Mutating a nanobody against a cubilin CUB domain

The target was a CUB domain of human cubilin.

Target sequence: CGGTFYMAEGIFNSPGYPDIYPPNVECVWNIVSSPGNRLQLSFISFQLEDSQDCSRDFVEIREGNATGHLVGRYCGNSFPLNYSSIVGHTLWVRFISDGSGSGTGFQATFMKI

Starting nanobody (both chains numbered sequentially): QVQLVESGGGLVRTGGSLRLSCAASGSTGKYYLMKWYRQAPGLQREWIATIFLSGRVYYASSVEGRFTGSRENEETVYLYLNNLEPEDTAVYYCEVDVALETGSYWGQGTQVTVSS

Modelled complex:
Amino acid sequence: CGGTFYMAEGIFNSPGYPDIYPPNVECVWNIVSSPGNRLQLSFISFQLEDSQDCSRDFVEIREGNATGHLVGRYCGNSFPLNYSSIVGHTLWVRFISDGSGSGTGFQATFMKI
Amino acid sequence: QVQLVESGGGLVRTGGSLRLSCAASGSTGKYYLMKWYRQAPGLQREWIATIFLSGRVYYASSVEGRFTGSRENEETVYLYLNNLEPEDTAVYYCEVDVALETGSYWGQGTQVTVSS
């Protein structure tokens, strides 16, 4: 799971989608465009095990890399809002599952805008 | 605001075909990502296809090979429904994600009914 995308558009999903995602995984996707381009990330589906402050199973979105500007951290059944990068041309997406929660995961799209 | 109008639904016999269309209009920016969903009575809305501005299309596995999406232009997409079965009976919805907007726009839907 995970990887780096250099294309102008695409679709990616949690491992096992649309079936129940596996426990104890960490996936990282890097969406990389050229300087001067902006990226939009949107979700087709999103269902993760809920937890307080999304402390167990979650999707985390940042501009740039793992230490970049936090866009949001999401869990449960609420779809993340569409996000358009402001300054950067790279989006960093991390999915984490722990040993106990489950759900169908997520499917997301990205595109250069 | 952006408005979406689906059309092309109707009553068709098993094995038949329909062409659905979705037309977007409004005063906002460009329309970038257009998606098709369907909802049968008592079921959750099911993603069917995503049509990128480039014309590239991704399909749900449940319809791949039978349904074909295409883009006419920035405002109009089609969904060709082939080899229809009664299980394809649903209201079909178009949804668009507009660049730089956090929300999405949805149409009112078009009914497809497949009879035995």

All structures and binding outcomes here were predicted by computer rather than measured.

The first candidate was Y32T in the nanobody's CDR1, where the tyrosine had rested against target M111. It was predicted to improve binding. Threonine kept that contact and added a hydrogen bond to target Q40, although binder L100 lost its contacts with target Q40 and I113. A short, polar side chain probably suited the spot beside the glutamine. This became the parent sequence, the best so far and the basis for further mutations.

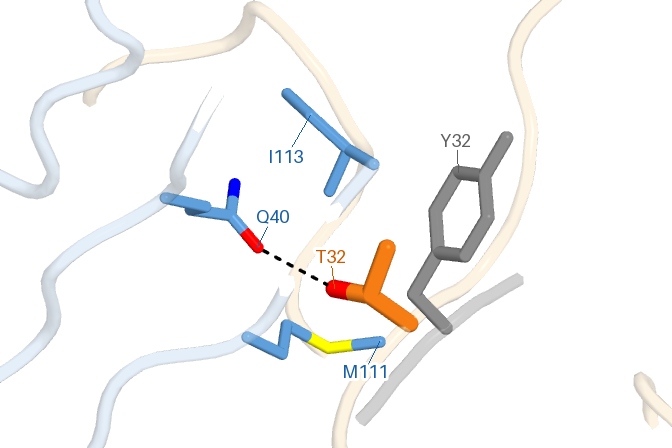
Y32T with target Q40, M111 and I113, showing the old side chain in gray, the new one in orange and target residues in blue. Only one of the repeated predictions is pictured each time, with dashes for its possible hydrogen bonds; the description keeps to bonds found in a majority of the models.

Next came D97L in CDR3, replacing an aspartate that hydrogen-bonded to target S42 and N82. Predicted binding was improved, and the mutation was kept. Leucine lay against target Q40 and N82, while binder S104 lost its hydrogen bond to N82. Stripping water from a charged group is costly, so the aspartate's bonds may have been worth less than a snug nonpolar contact.

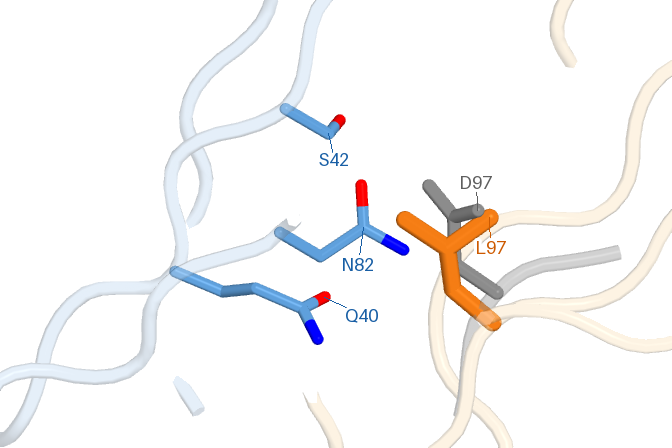
D97L with target Q40, S42 and N82.

F52P changed a CDR2 phenylalanine that covered target E9, G10, T109 and M111. It was predicted to weaken binding sharply, and no reliable bound arrangement emerged. Proline removes the broad aromatic surface and constrains the backbone, and either could have been responsible.

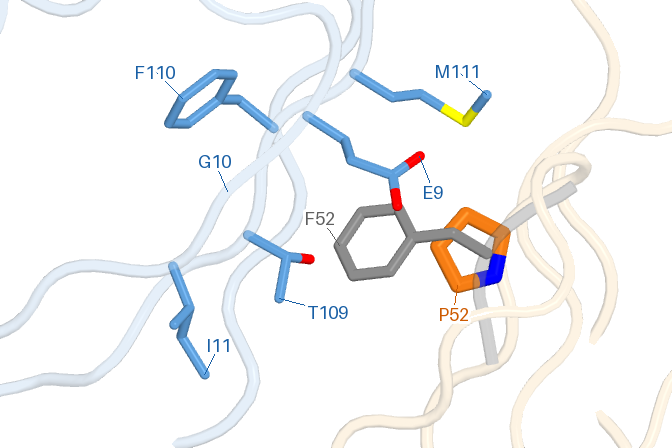
F52P with target E9, G10, T109 and M111.

T32F replaced the threonine that hydrogen-bonded to target Q40 and touched M111. Predicted binding was greatly reduced. The ring reached target M111 and I113 but could not bond to Q40. Binder L53 also left M111, and binder V98 and L100 lost backbone hydrogen bonds, suggesting that the bulk disturbed neighboring loops.

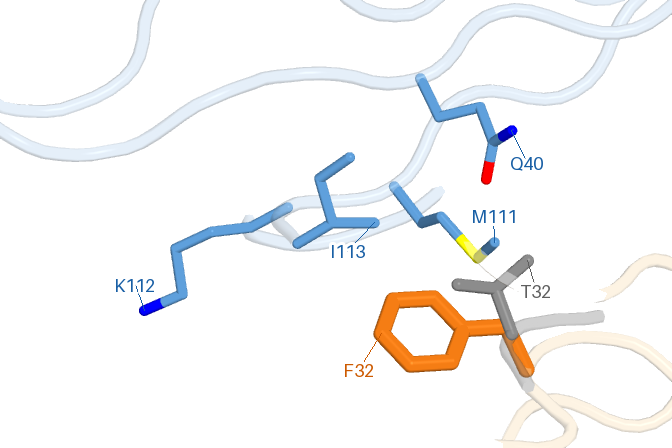
T32F with target Q40, M111 and I113.

In CDR3, T102D altered a residue that leaned on target L81 and shared a backbone-to-backbone hydrogen bond with N82. This was predicted to impair binding. Aspartate retained that bond and gained further backbone bonding with N82, but lost L81. A charged group was probably a poor neighbor for the leucine.

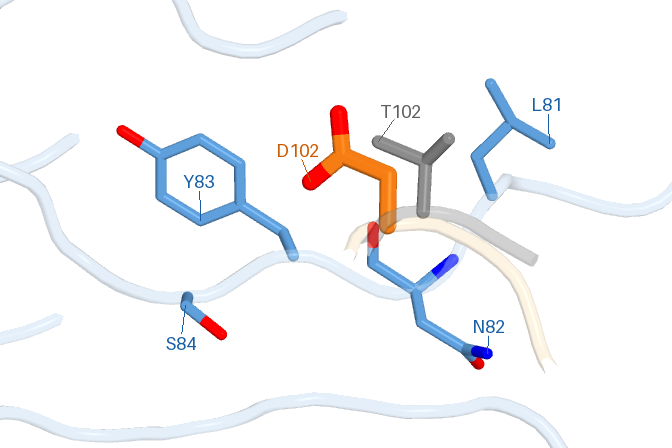
T102D with target L81 and N82.

S104T added a methyl group to a CDR3 serine that only grazed target N82. Predicted binding was reduced. Threonine made similarly faint contact, so the contacts offered no explanation.

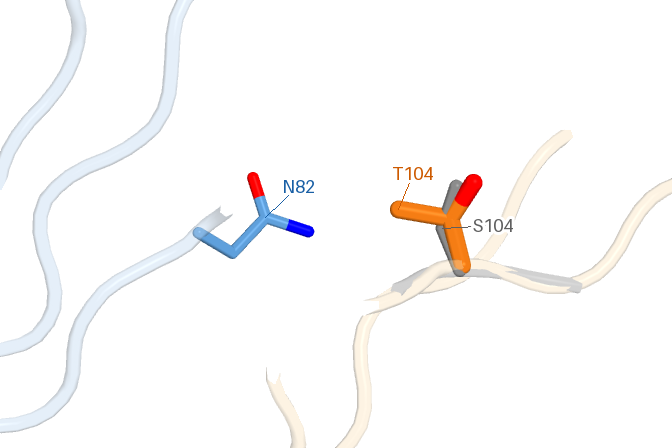
S104T with target N82.

T32Y restored the starting tyrosine in place of the threonine contacting target Q40 and M111. It was predicted to impair binding severely. Tyrosine lay on target M111 and I113 without bonding to Q40, and binder L53 again lost M111. Having a hydroxyl was apparently not enough when it sat at the end of a large ring.

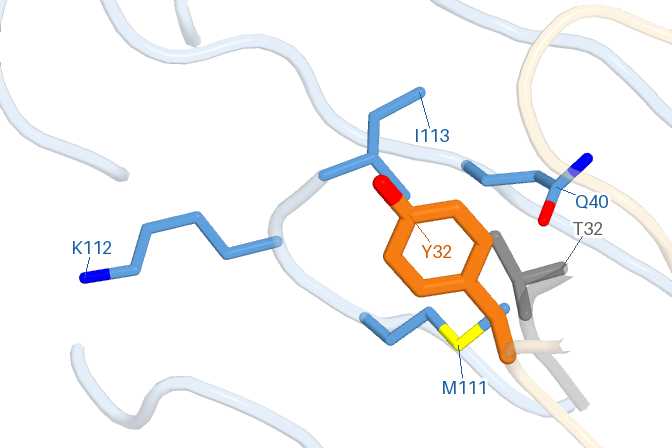
T32Y with target Q40, M111 and I113.

L33D+S54K combined changes to a CDR1 leucine touching target M111 and a CDR2 serine hydrogen-bonded to target E9. The pair was predicted to weaken binding. D33 bonded to target T109 but left M111, and K54 scarcely reached E9 despite their opposite charges. Binder K35 gained contacts with target S42 and I44. Either lost interaction could have mattered, and the two mutations could not be separated.

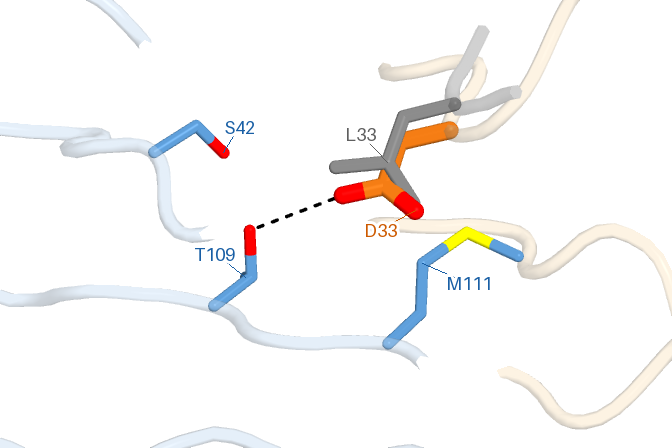
L33D with target S42, T109 and M111.

L97W+S104G changed two CDR3 residues, the leucine against target Q40 and N82 and the serine brushing N82. Predicted binding was drastically reduced, with no dependable placement of the nanobody. Tryptophan may have been too large, or glycine may have loosened the loop.

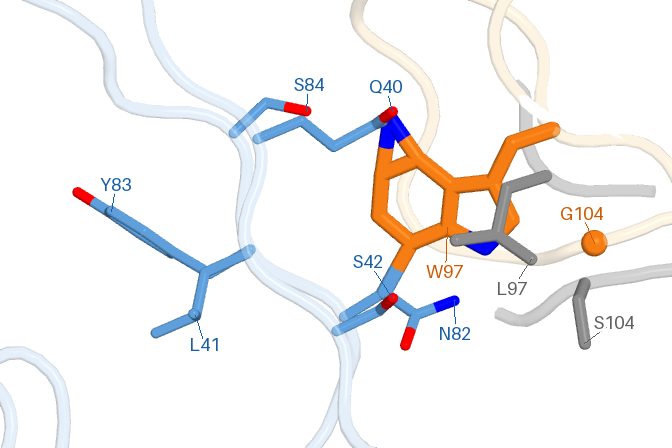
L97W+S104G with target Q40, S42 and N82.

S54K+L100K replaced the serine bonded to target E9 and a CDR3 leucine whose backbone bonded to target S84. This candidate was predicted to impair binding. K54 lost the E9 bond and sat near target K112, while K100 kept the S84 bond but lay against target R38. Binder F52 also lost target G10. Each new lysine faced another positive charge, so repulsion was plausible at either site.

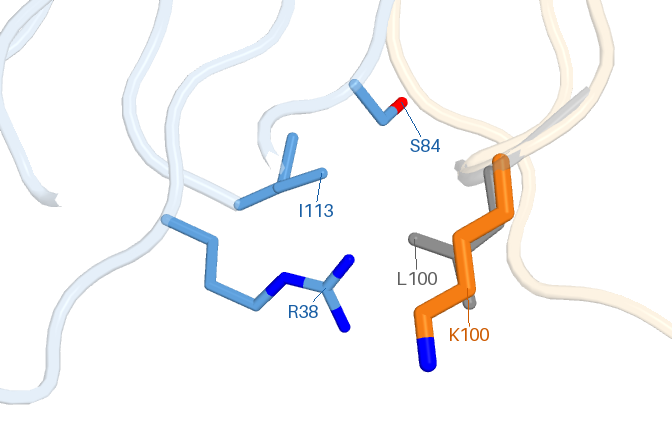
L100K with target R38, S84 and I113.

L33Y enlarged the CDR1 leucine resting on target M111. Predicted binding was essentially unchanged, and the parent sequence stayed as it was. Tyrosine spread across target Q40, S42 and T109 through M111, hydrogen-bonding to the backbone there and to the T109 side chain. Other contacts shifted too, including the loss of G10 by binder F52. Burying polar groups may have cost about as much as the new bonds returned.

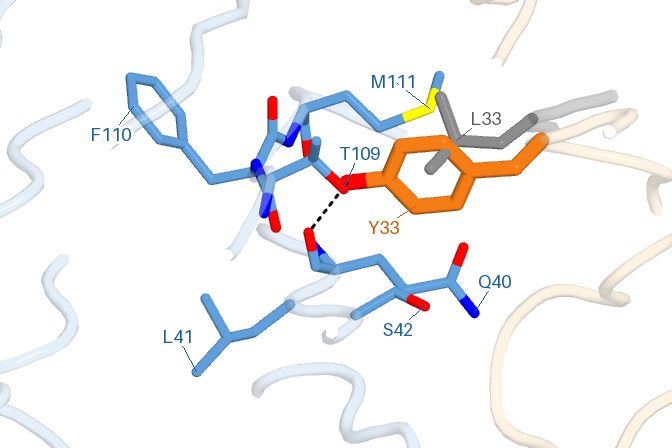
L33Y with target Q40, S42, T109, F110 and M111.

Y58I swapped the CDR2 tyrosine lying against target I11. It was predicted to weaken binding. Isoleucine still touched I11, and binder K35 gained a bond to target S42, but binder F52 lost G10 and binder G103 lost its backbone bond to N82. The flat ring may have seated the nanobody better than a branched side chain did.

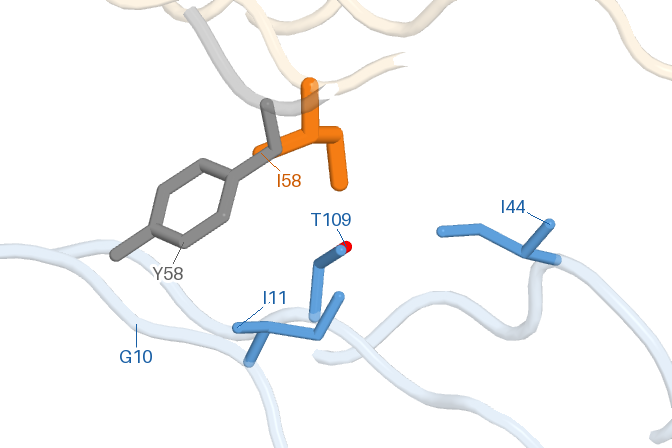
Y58I with target G10 and I11.

T32L put leucine in place of the threonine bonded to target Q40 and touching M111. Predicted binding was much reduced. Leucine contacted target M111 and I113 but not Q40. Binder L100 picked up Q40 and I113, whereas binder L53 lost M111 and V98 lost Q40. The trouble at position 32 thus seemed to extend beyond aromatic rings to a larger side chain that could not make threonine's bond.

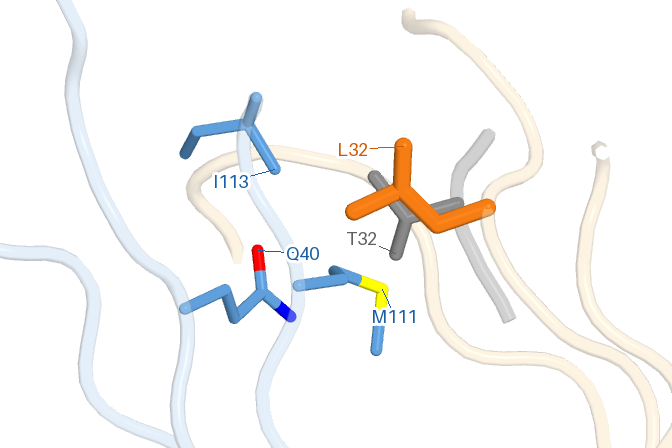
T32L with target Q40, M111 and I113.

R56Y replaced a CDR2 arginine that made only glancing contact with target E9. It was predicted to impair binding heavily, leaving no trustworthy model of the complex. So faint a contact did not explain this, though arginine might have supplied longer-range attraction to E9 or supported its own loop.

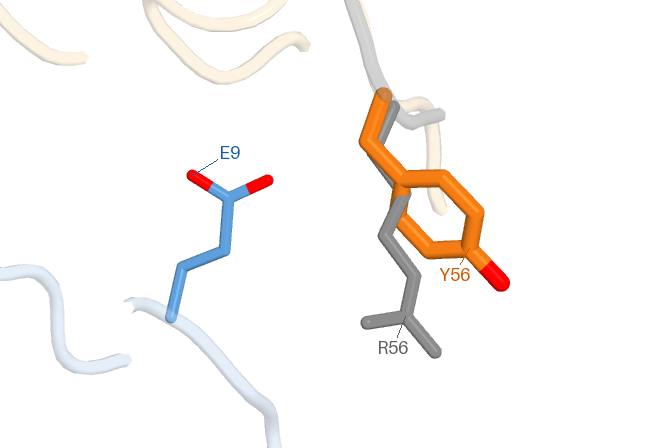
R56Y with target E9.

T32L+L53F changed the threonine at target Q40 and M111 along with a CDR2 leucine that also touched M111. Predicted binding was greatly reduced. Neither new residue held a stable contact with the target, and backbone bonds from CDR3 were rearranged. Since T32L alone had been predicted to do great harm, little could be concluded about L53F.

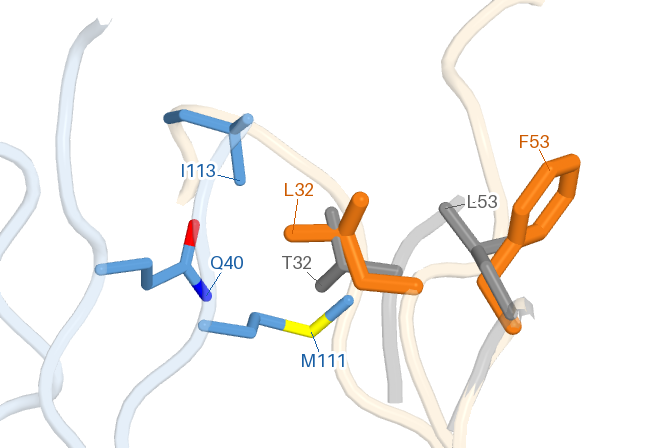
T32L+L53F with target Q40, M111 and I113.

Y31L+L100F altered a CDR1 tyrosine with no lasting target contact and the CDR3 leucine whose backbone bonded to target S84. The pair was predicted to strengthen binding, and both mutations entered the parent sequence. L31 likewise made no lasting contact. F100 kept the backbone bond and settled against target R38, S84 and I113, while binder S104 regained its bond to N82. An aromatic face suits both arginine and isoleucine, making F100 the likelier contributor, although neither mutation was tried alone.

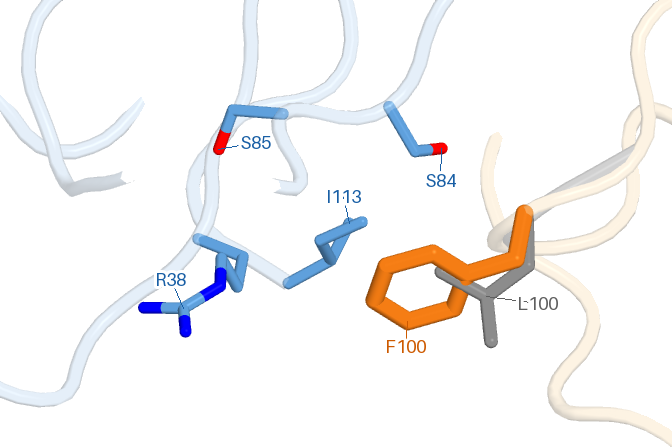
L100F with target R38, S84 and I113.

F100S then removed the ring lying against target R38, S84 and I113. Predicted binding was reduced. Serine hydrogen-bonded to R38 and kept the backbone bond to S84, but the nonpolar contacts disappeared, as did the bond from binder S104 to N82. This suggested that covering the patch was worth more than a polar bond to its arginine.

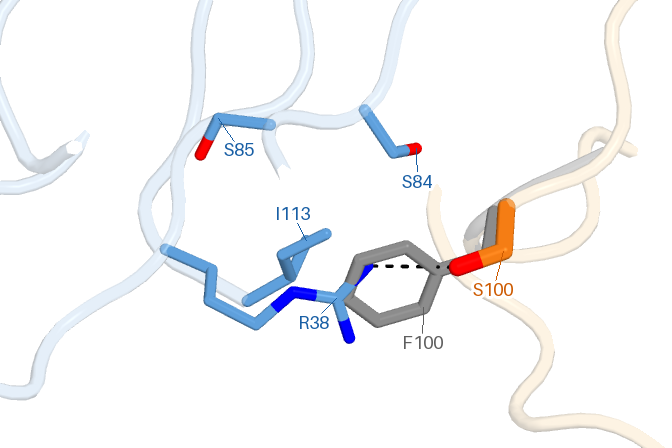
F100S with target R38, S84 and I113.

T32L+F100G replaced the threonine, now touching target Q40, M111 and I113, and the phenylalanine at target R38, S84 and I113. It was predicted to weaken binding markedly. L32 lost Q40, and G100 was left with only a backbone bond to Q40. Binder L53, L97 and V98 lost contacts too, despite some gains elsewhere. Both changes probably hurt, though T32L alone might have sufficed.

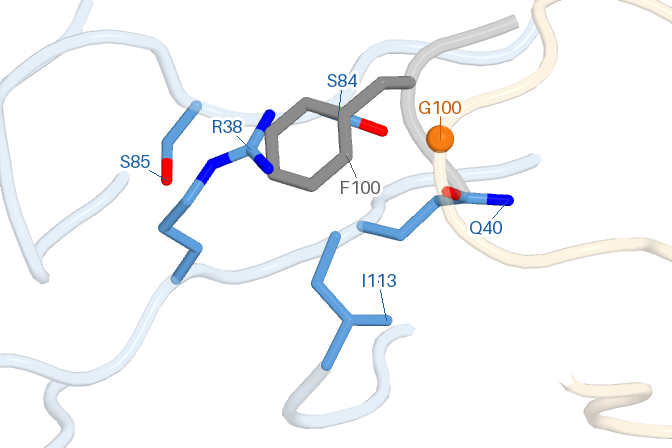
T32L+F100G with target R38, Q40, S84 and I113.

L97D returned the starting aspartate to the position where leucine lay against target Q40 and N82. This was predicted to impair binding. Aspartate hydrogen-bonded to N82 but gave up the close fit against Q40, as did binder T32. That agreed with the earlier suggestion that this spot preferred a nonpolar side chain to a charged one.

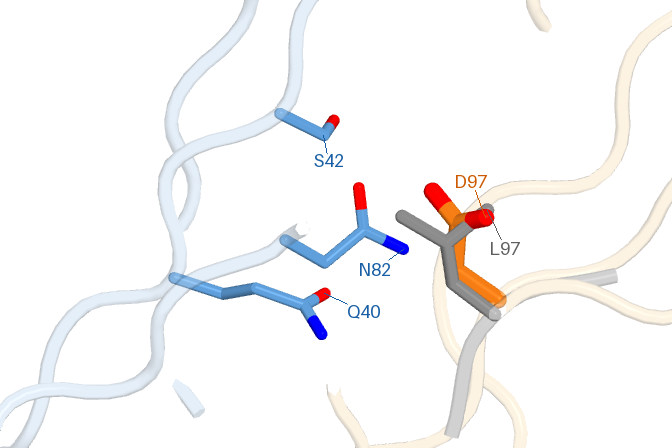
L97D with target Q40, S42 and N82.

The best design overall was Y31L+Y32T+D97L+L100F. Its predicted binding was greatly improved over the start, and its interface was modelled with confidence.

Final sequence: QVQLVESGGGLVRTGGSLRLSCAASGSTGKLTLMKWYRQAPGLQREWIATIFLSGRVYYASSVEGRFTGSRENEETVYLYLNNLEPEDTAVYYCEVLVAFETGSYWGQGTQVTVSS

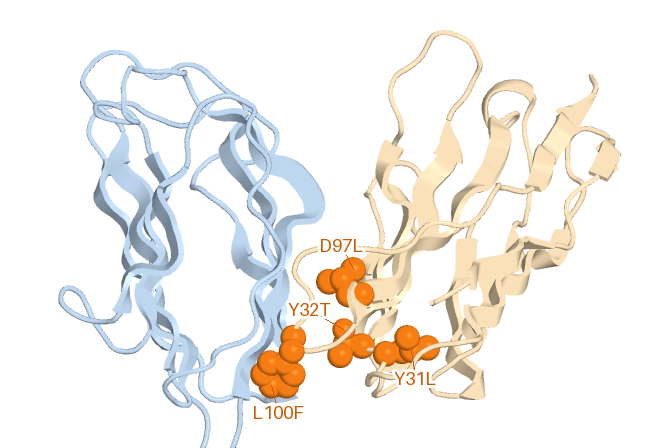
The whole final complex, with the target in pale blue, the nanobody in pale orange and side chains that differ from the start as orange spheres.

Taken together, the predictions favored a small hydrogen-bonding residue at binder position 32, where threonine reached target Q40 while touching M111 and I113. In CDR3 they favored a medium nonpolar side chain at 97 against target Q40 and N82, an aromatic ring at 100 over target R38 and I113, and threonine rather than aspartate at 102 beside target L81. Backbone bonds from that loop to target Q40, N82 and S84 completed this side. In CDR2 they favored keeping F52 across target E9, G10, T109 and M111, and Y58 on target I11, along with R56 and probably S54 near E9. Position 33 accepted either leucine or tyrosine.

The predictions argued against larger side chains at 32, proline at 52, tyrosine at 56, aspartate at 97 and threonine at 104. Lysines near target R38 or K112, and tryptophan at 97, also looked unfavorable, though these appeared only in paired mutations. Extra hydrogen bonds alone did not reliably improve predicted binding, especially when they replaced a close nonpolar contact.